The target is a conserved domain protein from Paraprevotella xylaniphila.

Target sequence: MYFCSKKVMLNTFKNYLLINNITIQNEDETTISFKKDDLYYLFVIYKDDPFYFRIMLPNLLQVTDNKDKIIQLVNDINLKFKVAKVFIVDDKNVWISVEQFAYTMDKIDDLFNRIFILYASILEEIKVKIKDL

Starting binder sequence: MALKVAITEKFRNPFDEDSEVGAVKILNSDDPDIIAVVLNIDKKTGTVQGTKLYSDGEIKAVDVEVVDEEEQ

Here is the predicted structure of the unmutated complex.
């Protein structure tokens, strides 16, 4: 089993995006921002945790005077879906984060594909639920 | 203290037609602990609200000043 490094993880995800014709917006040593299905995502790695990454969807919803309804929505999504976190930042906006440990690059493209299938399912559920807000 | 940012692209918010998501370039900071800043843009007022992601995983609101990026 090969241990991955932060450079390997970042380059592997970059190649995944390029192979799948997904537009890269910006990249640096820890982060790739990208556009997929007209949505803005972040892929994030961390210096001190080379096997860990996040795929994040920022600013999905705004919190206004509907905070109690947003909290309930957030709780319902977290209960229903595996692996993903949905959370409120500073009483302002809602983010999604899908977080994984990957200690090998074996079948990592299948993992990335599965994460985006999960995102599609979560976003569809939110689309249905926000009609009741 | 406000971060100076340039909007590099705007994305629609499929759940709020009055809002956009702004991708940015940070202009006045080399702080390695800030790994991303993302904007909410109110289309009616032009008001922006920033959120920054830290290298330790924390996410916090941040005051931003949106400026035009100088072309080279």
């Amino acid at each position: 089993m090969y241990f991955c490094s932060k450079k390997v993880m970042l380059n592997t995800f970059k190649n995944y995006l390029l192979i799948n014709n997904i537009t890269i917006q910006n990249e640096d040593e820890t982060t790739i921002s990208f556009k997929k299905d007209d949505l803005y995502y972040l892929f994030v790695i961390y210096k001190d945790d080379p096997f860990y990454f996040r795929i994040m969807l920022p600013n999905l919803l705004q919190v206004t005077d509907n905070k109690d309804k947003i909290i309930q929505l957030v709780n319902d999504i977290n209960l229903k879906f595996k692996v993903a976190k949905v959370f409120i930042v500073d009483d302002k906006n809602v983010w999604i984060s899908v977080e994984q440990f990957a200690y090998t690059m074996d079948k990592i493209d299948d993992l990335f594909n599965r994460i985006f299938i999960l995102y599609a399912s979560i976003l569809e559920e939110i689309k249905v639920k926000i009609k009741d807000l | 203290m406000a971060l100076k940012v340039a909007i590099t692209e705007k994305f629609r918010n499929p759940f709020d037609e009055d809002s956009e998501v702004g991708a940015v370039k940070i202009l006045n900071s080399d702080d390695p602990d800030i790994i991303a800043v993302v904007l909410n843009i109110d289309k009616k007022t032009g008001t922006v609200q920033g959120t920054k992601l830290y290298s330790d995983g924390e996410i916090k609101a941040v005051d931003v000043e949106v400026v035009d990026e100088e072309e080279q």

All structures and binding outcomes described here were computed, and none was measured.

The first variant changed the binder by N13->D + I35->V + V38->L. N13 had hydrogen-bonded to the backbone of target L60, I35 had grazed the surface around target V44, and V38 had rested against target Y40 and P58. The combination was predicted to be severely damaging. No reliable complex emerged, and no single replacement could be blamed.

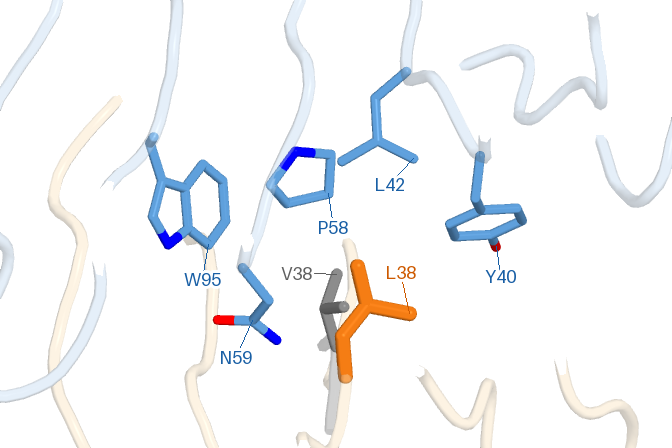
V38->L near target Y40, P58 and W95, with the old side chain gray, the new one orange and target residues blue. Here and below, any dashes link polar atoms that lie close in one sampled model; the text goes by what most predictions agree on, which may be fewer bonds.

The starting design remained the parent for N40->S + L53->I + I59->V. N40 had hydrogen-bonded to target Q62, L53 had touched target V44, and I59 had nestled against target F87, V89 and W95. These replacements were predicted to be tolerated, with no real gain. S40 lost the hydrogen bond, I53 shifted to target M56 and W95, and V59 kept the same partners. Preserved hydrophobic contact may have been enough. The parent was retained.

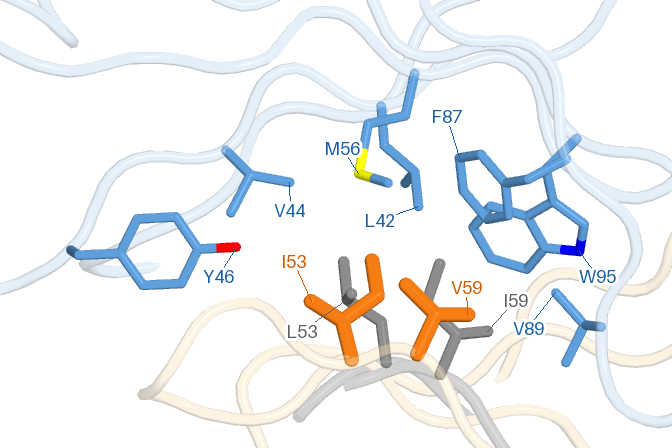
I59->V and L53->I near target V44, M56, F87, V89 and W95.

F11->K replaced a binder ring that lay against target Q25, K35 and Y40. Heavy damage was predicted, and the complex could not be modelled confidently. Lysine probably lacked the broad nonpolar face this patch suited, and brought positive charge near target K35.

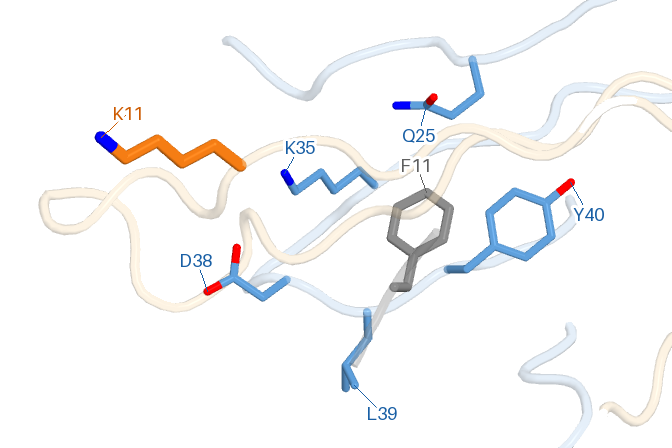
F11->K, laid onto the parent's pose, beside target Q25, K35 and Y40.

T51->H altered a binder threonine that hydrogen-bonded to target N93 and touched W95. Predicted to be tolerated, it left the parent in place. Histidine instead contacted target V89 and hydrogen-bonded to D90. Elsewhere, binder D16 and S19 gained hydrogen bonds while N13, Q49 and A61 lost theirs, so the changes may have cancelled out.

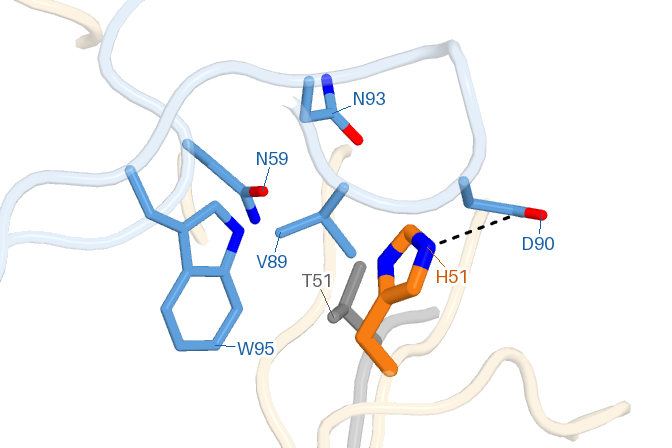
T51->H near target V89, D90, N93 and W95.

L53->K exchanged the binder leucine beside target V44 for a charged residue. This was predicted to be strongly damaging, leaving no dependable binding arrangement. Since isoleucine had been accepted here within a combination, the likely problem was placing charge against a hydrophobic surface.

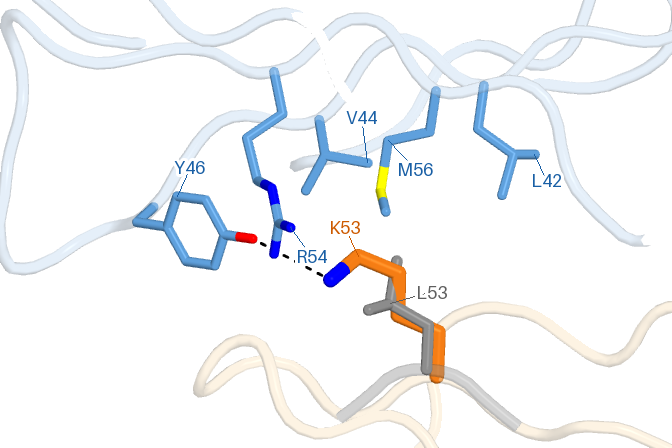
L53->K among target L42, V44, Y46 and M56.

In S19->P, the original binder serine only brushed target Q62. The replacement was predicted to be damaging. Proline made no lasting target contact, and binder N40, Q49 and G57 lost hydrogen bonds to the target. With a constrained backbone and no amide hydrogen, proline may have distorted the second strand.

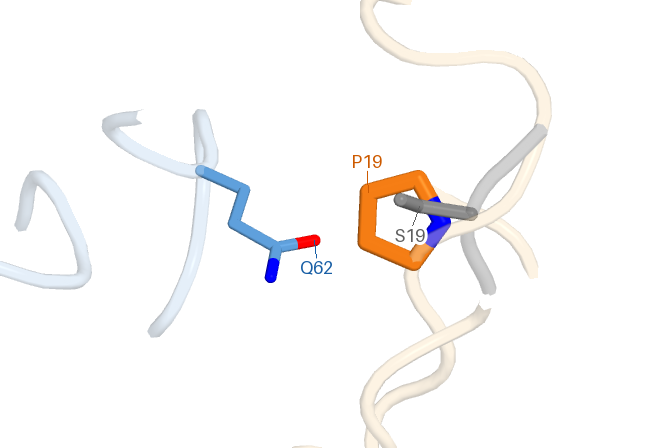
S19->P near target Q62.

I59->V on its own trimmed the binder side chain facing target F87, V89 and W95. The prediction was that it would be tolerated, without enough benefit to be kept. Valine reached the same residues, suggesting that a slightly smaller branched side chain still covered this patch.

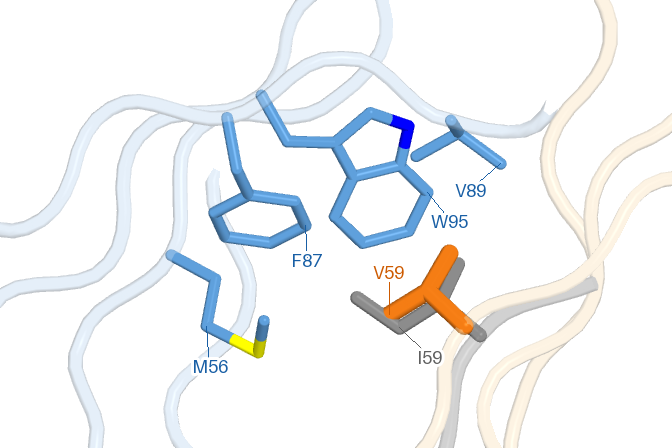
I59->V against target F87, V89 and W95.

K60->R changed a binder lysine in marginal contact with target V89 and D90. It was predicted to be advantageous, and this variant became the parent. Arginine formed a salt bridge with target D90, and binder T51 gained contact with target V89. The longer reach and broad charged head of arginine probably engaged the carboxylate better than lysine had.

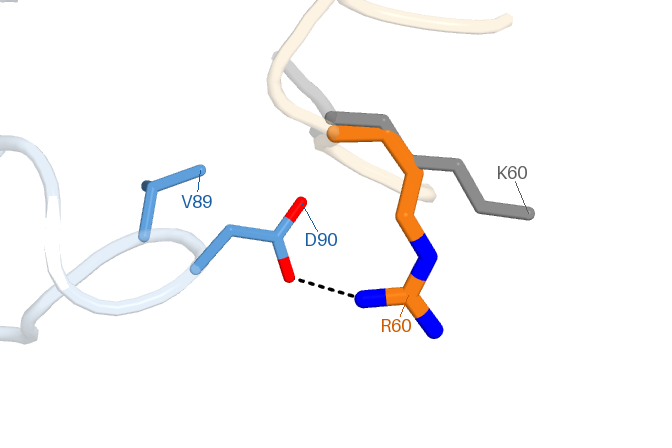
K60->R beside target V89 and D90.

L3->K affected a first-strand binder residue with no persistent target contact. The change was predicted to be damaging. Lysine also stayed clear of the target, and binder P14 gained contact with target L60, so the contacts did not explain the loss.

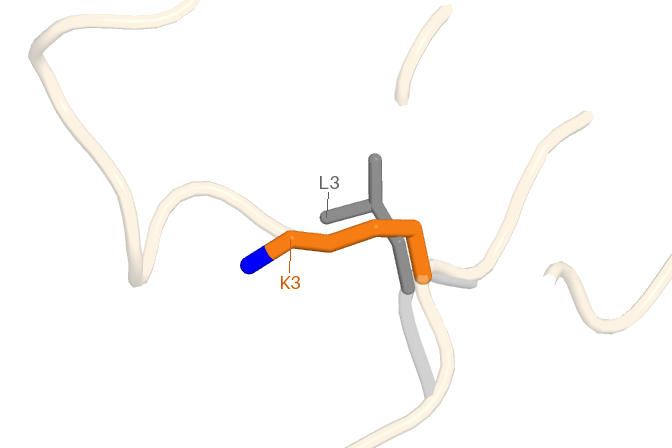
L3->K, with no target residue close enough to be drawn.

Next came E9->R + A23->N + V38->L. In the parent, E9 skimmed target Q25, A23 touched target Y40, and V38 met target Y40 and P58. Together they were predicted to be very damaging. R9 hydrogen-bonded to target Q25, N23 did so to target Y40, and L38 also reached target W95. However, binder F11 lost contact with target K35, and T51 with target V89 and N93. Larger side chains may have shifted the fit. Both variants containing V38->L had fared badly, but neither isolated it.

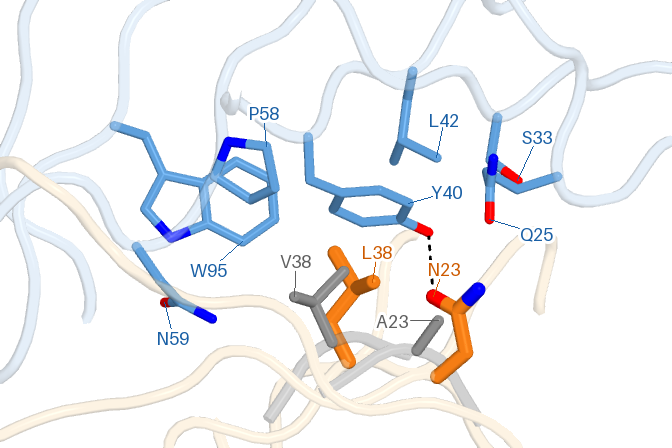
V38->L and A23->N near target Y40, L42, P58 and W95.

F15->E replaced the binder loop residue lodged among target L60, L123, I126, K127 and I130. Severe damage was the predicted result, with no credible complex. Although target K127 offered an opposite charge, the site was mostly hydrophobic, and burying a carboxylate there was probably costly.

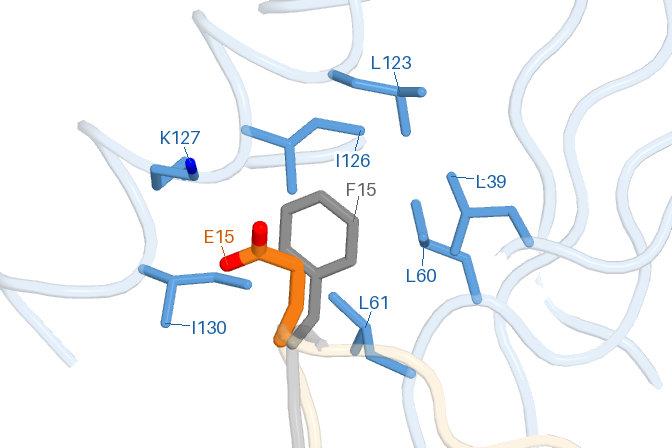
F15->E near target L60, L123, I126, K127 and I130.

A36->L + S55->K + A61->S involved binder residues on two strands and a loop. A36 and S55 had only fleeting contact with target L42 and Y46, respectively, while A61 touched target D90 and made a backbone hydrogen bond to it. The set was predicted to be advantageous and was carried forward with R60. L36 settled against target L42, S61 added a side-chain hydrogen bond to target D90, and K55 remained peripheral. Fuller hydrophobic contact and the added bond were both plausible contributors, but their effects were not separated.

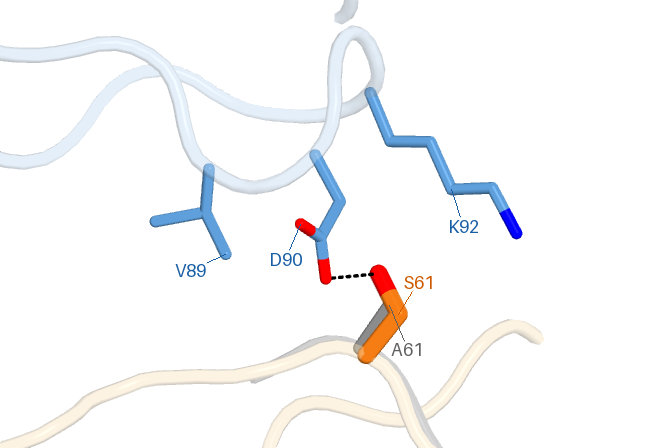
A61->S near target V89, D90 and K92.

A23->V enlarged the small binder residue against target Y40. Modelling predicted this to be damaging. Valine still touched the tyrosine, but binder V38, N40 and Q49 lost interactions with target P58, Q62 and N93, respectively. The position may have had little spare room, consistent with the poor showing of the variant containing N23.

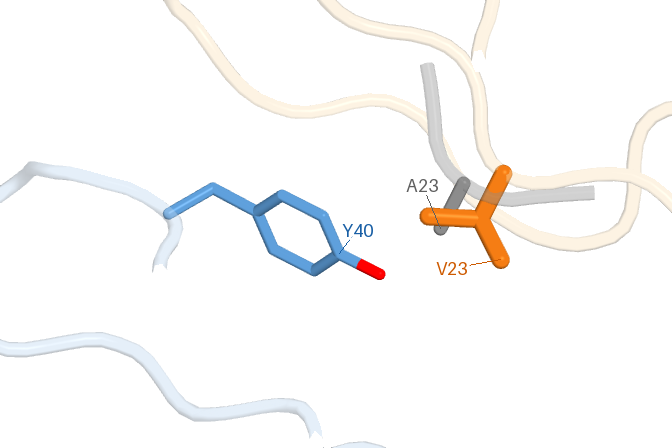
A23->V against target Y40.

V38->T put a hydroxyl in place of a methyl on the binder valine contacting target P58. Despite the similar shape, it was predicted to be highly damaging. Threonine kept that contact and gained a hydrogen bond to target N59, so the contacts alone gave no explanation. Partly burying a polar group may have cost more than the bond returned.

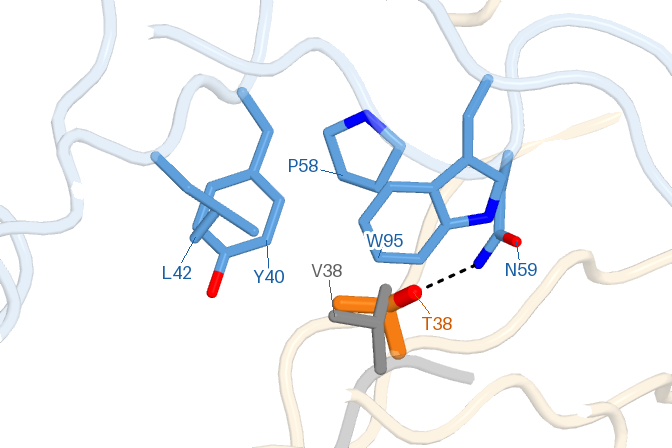
V38->T near target Y40, P58 and N59.

P14->A changed the binder loop proline lying against target L39. This replacement was predicted to be advantageous and joined the parent. Alanine touched both target L39 and L60. Binder R12 gained a hydrogen bond to the backbone of target D37, and the backbones of binder F15 and target L60 became hydrogen-bonded. Removing the proline ring probably let the loop settle more closely.

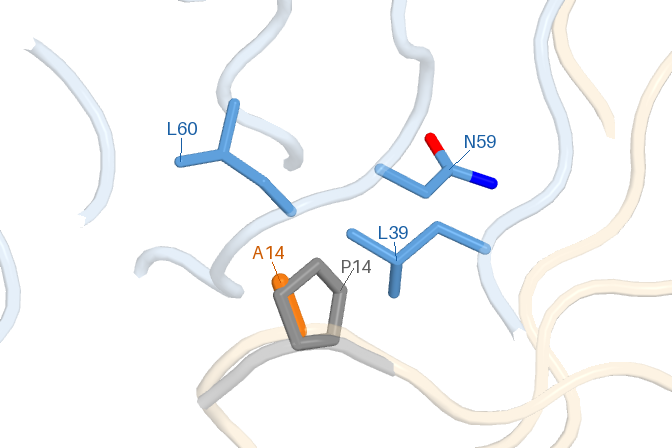
P14->A near target L39, N59 and L60.

F11->L + F15->H + L53->V altered the binder's contacts with target Q25, K35 and Y40, with the site from target L60 to I130, and with target V44, respectively. The variant was predicted to be greatly damaging, and no trustworthy complex was found. Smaller or more polar side chains may have weakened these hydrophobic contacts, though the share of each was unknown.

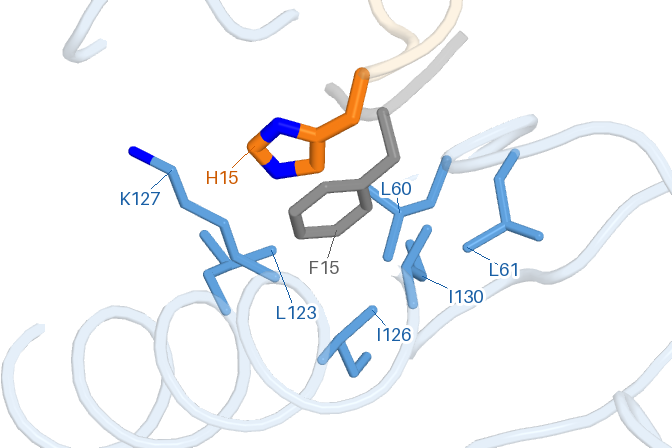
F15->H among target L60, L123, I126, K127 and I130.

I59->F introduced a ring where the binder isoleucine met target F87, V89 and W95. The predicted effect was damaging. Phenylalanine kept those partners, and binder N13 and I35 gained contacts, but V38 lost target Y40 and G57 lost its backbone hydrogen bond to target R54. Given that valine had been tolerated, excess bulk probably displaced the binder.

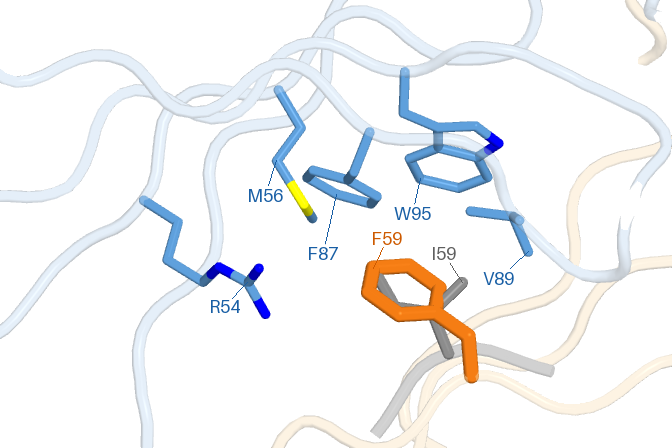
I59->F near target R54, F87, V89 and W95.

The best design carried P14->A + A36->L + S55->K + K60->R + A61->S. Its interface was modelled confidently, and it was predicted to bind far better than the starting design.

Final binder sequence: MALKVAITEKFRNAFDEDSEVGAVKILNSDDPDIILVVLNIDKKTGTVQGTKLYKDGEIRSVDVEVVDEEEQ

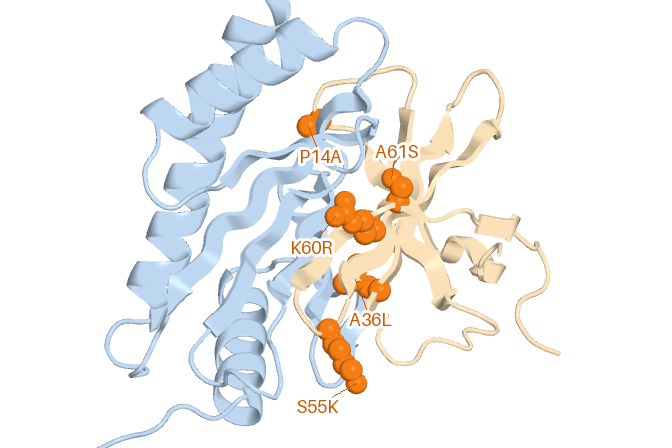
The final complex, with the target pale blue, the binder pale orange and side chains that differ from the start as orange spheres.

Overall, the predictions favored a hydrophobic interface supported by polar contacts. Binder F11 covered target Q25, K35 and Y40, while F15 occupied the site formed by target L60, L123, I126, K127 and I130. Both were best left as phenylalanine. The binder's sheet favored alanine at 23 and valine at 38 against target Y40 and P58, leucine or isoleucine at 53, and isoleucine or valine at 59 against target F87, V89 and W95.

The predicted gains came from alanine at binder position 14, arginine at 60 near target D90, and the group that included L36 and S61, although the salt bridge from R60 was not a steady feature of the final model. The predictions argued against charge at binder positions 11, 15 and 53, polarity at 38, extra bulk at 23 and 59, proline at 19, and lysine at 3. A new hydrogen bond was not enough by itself to improve a design.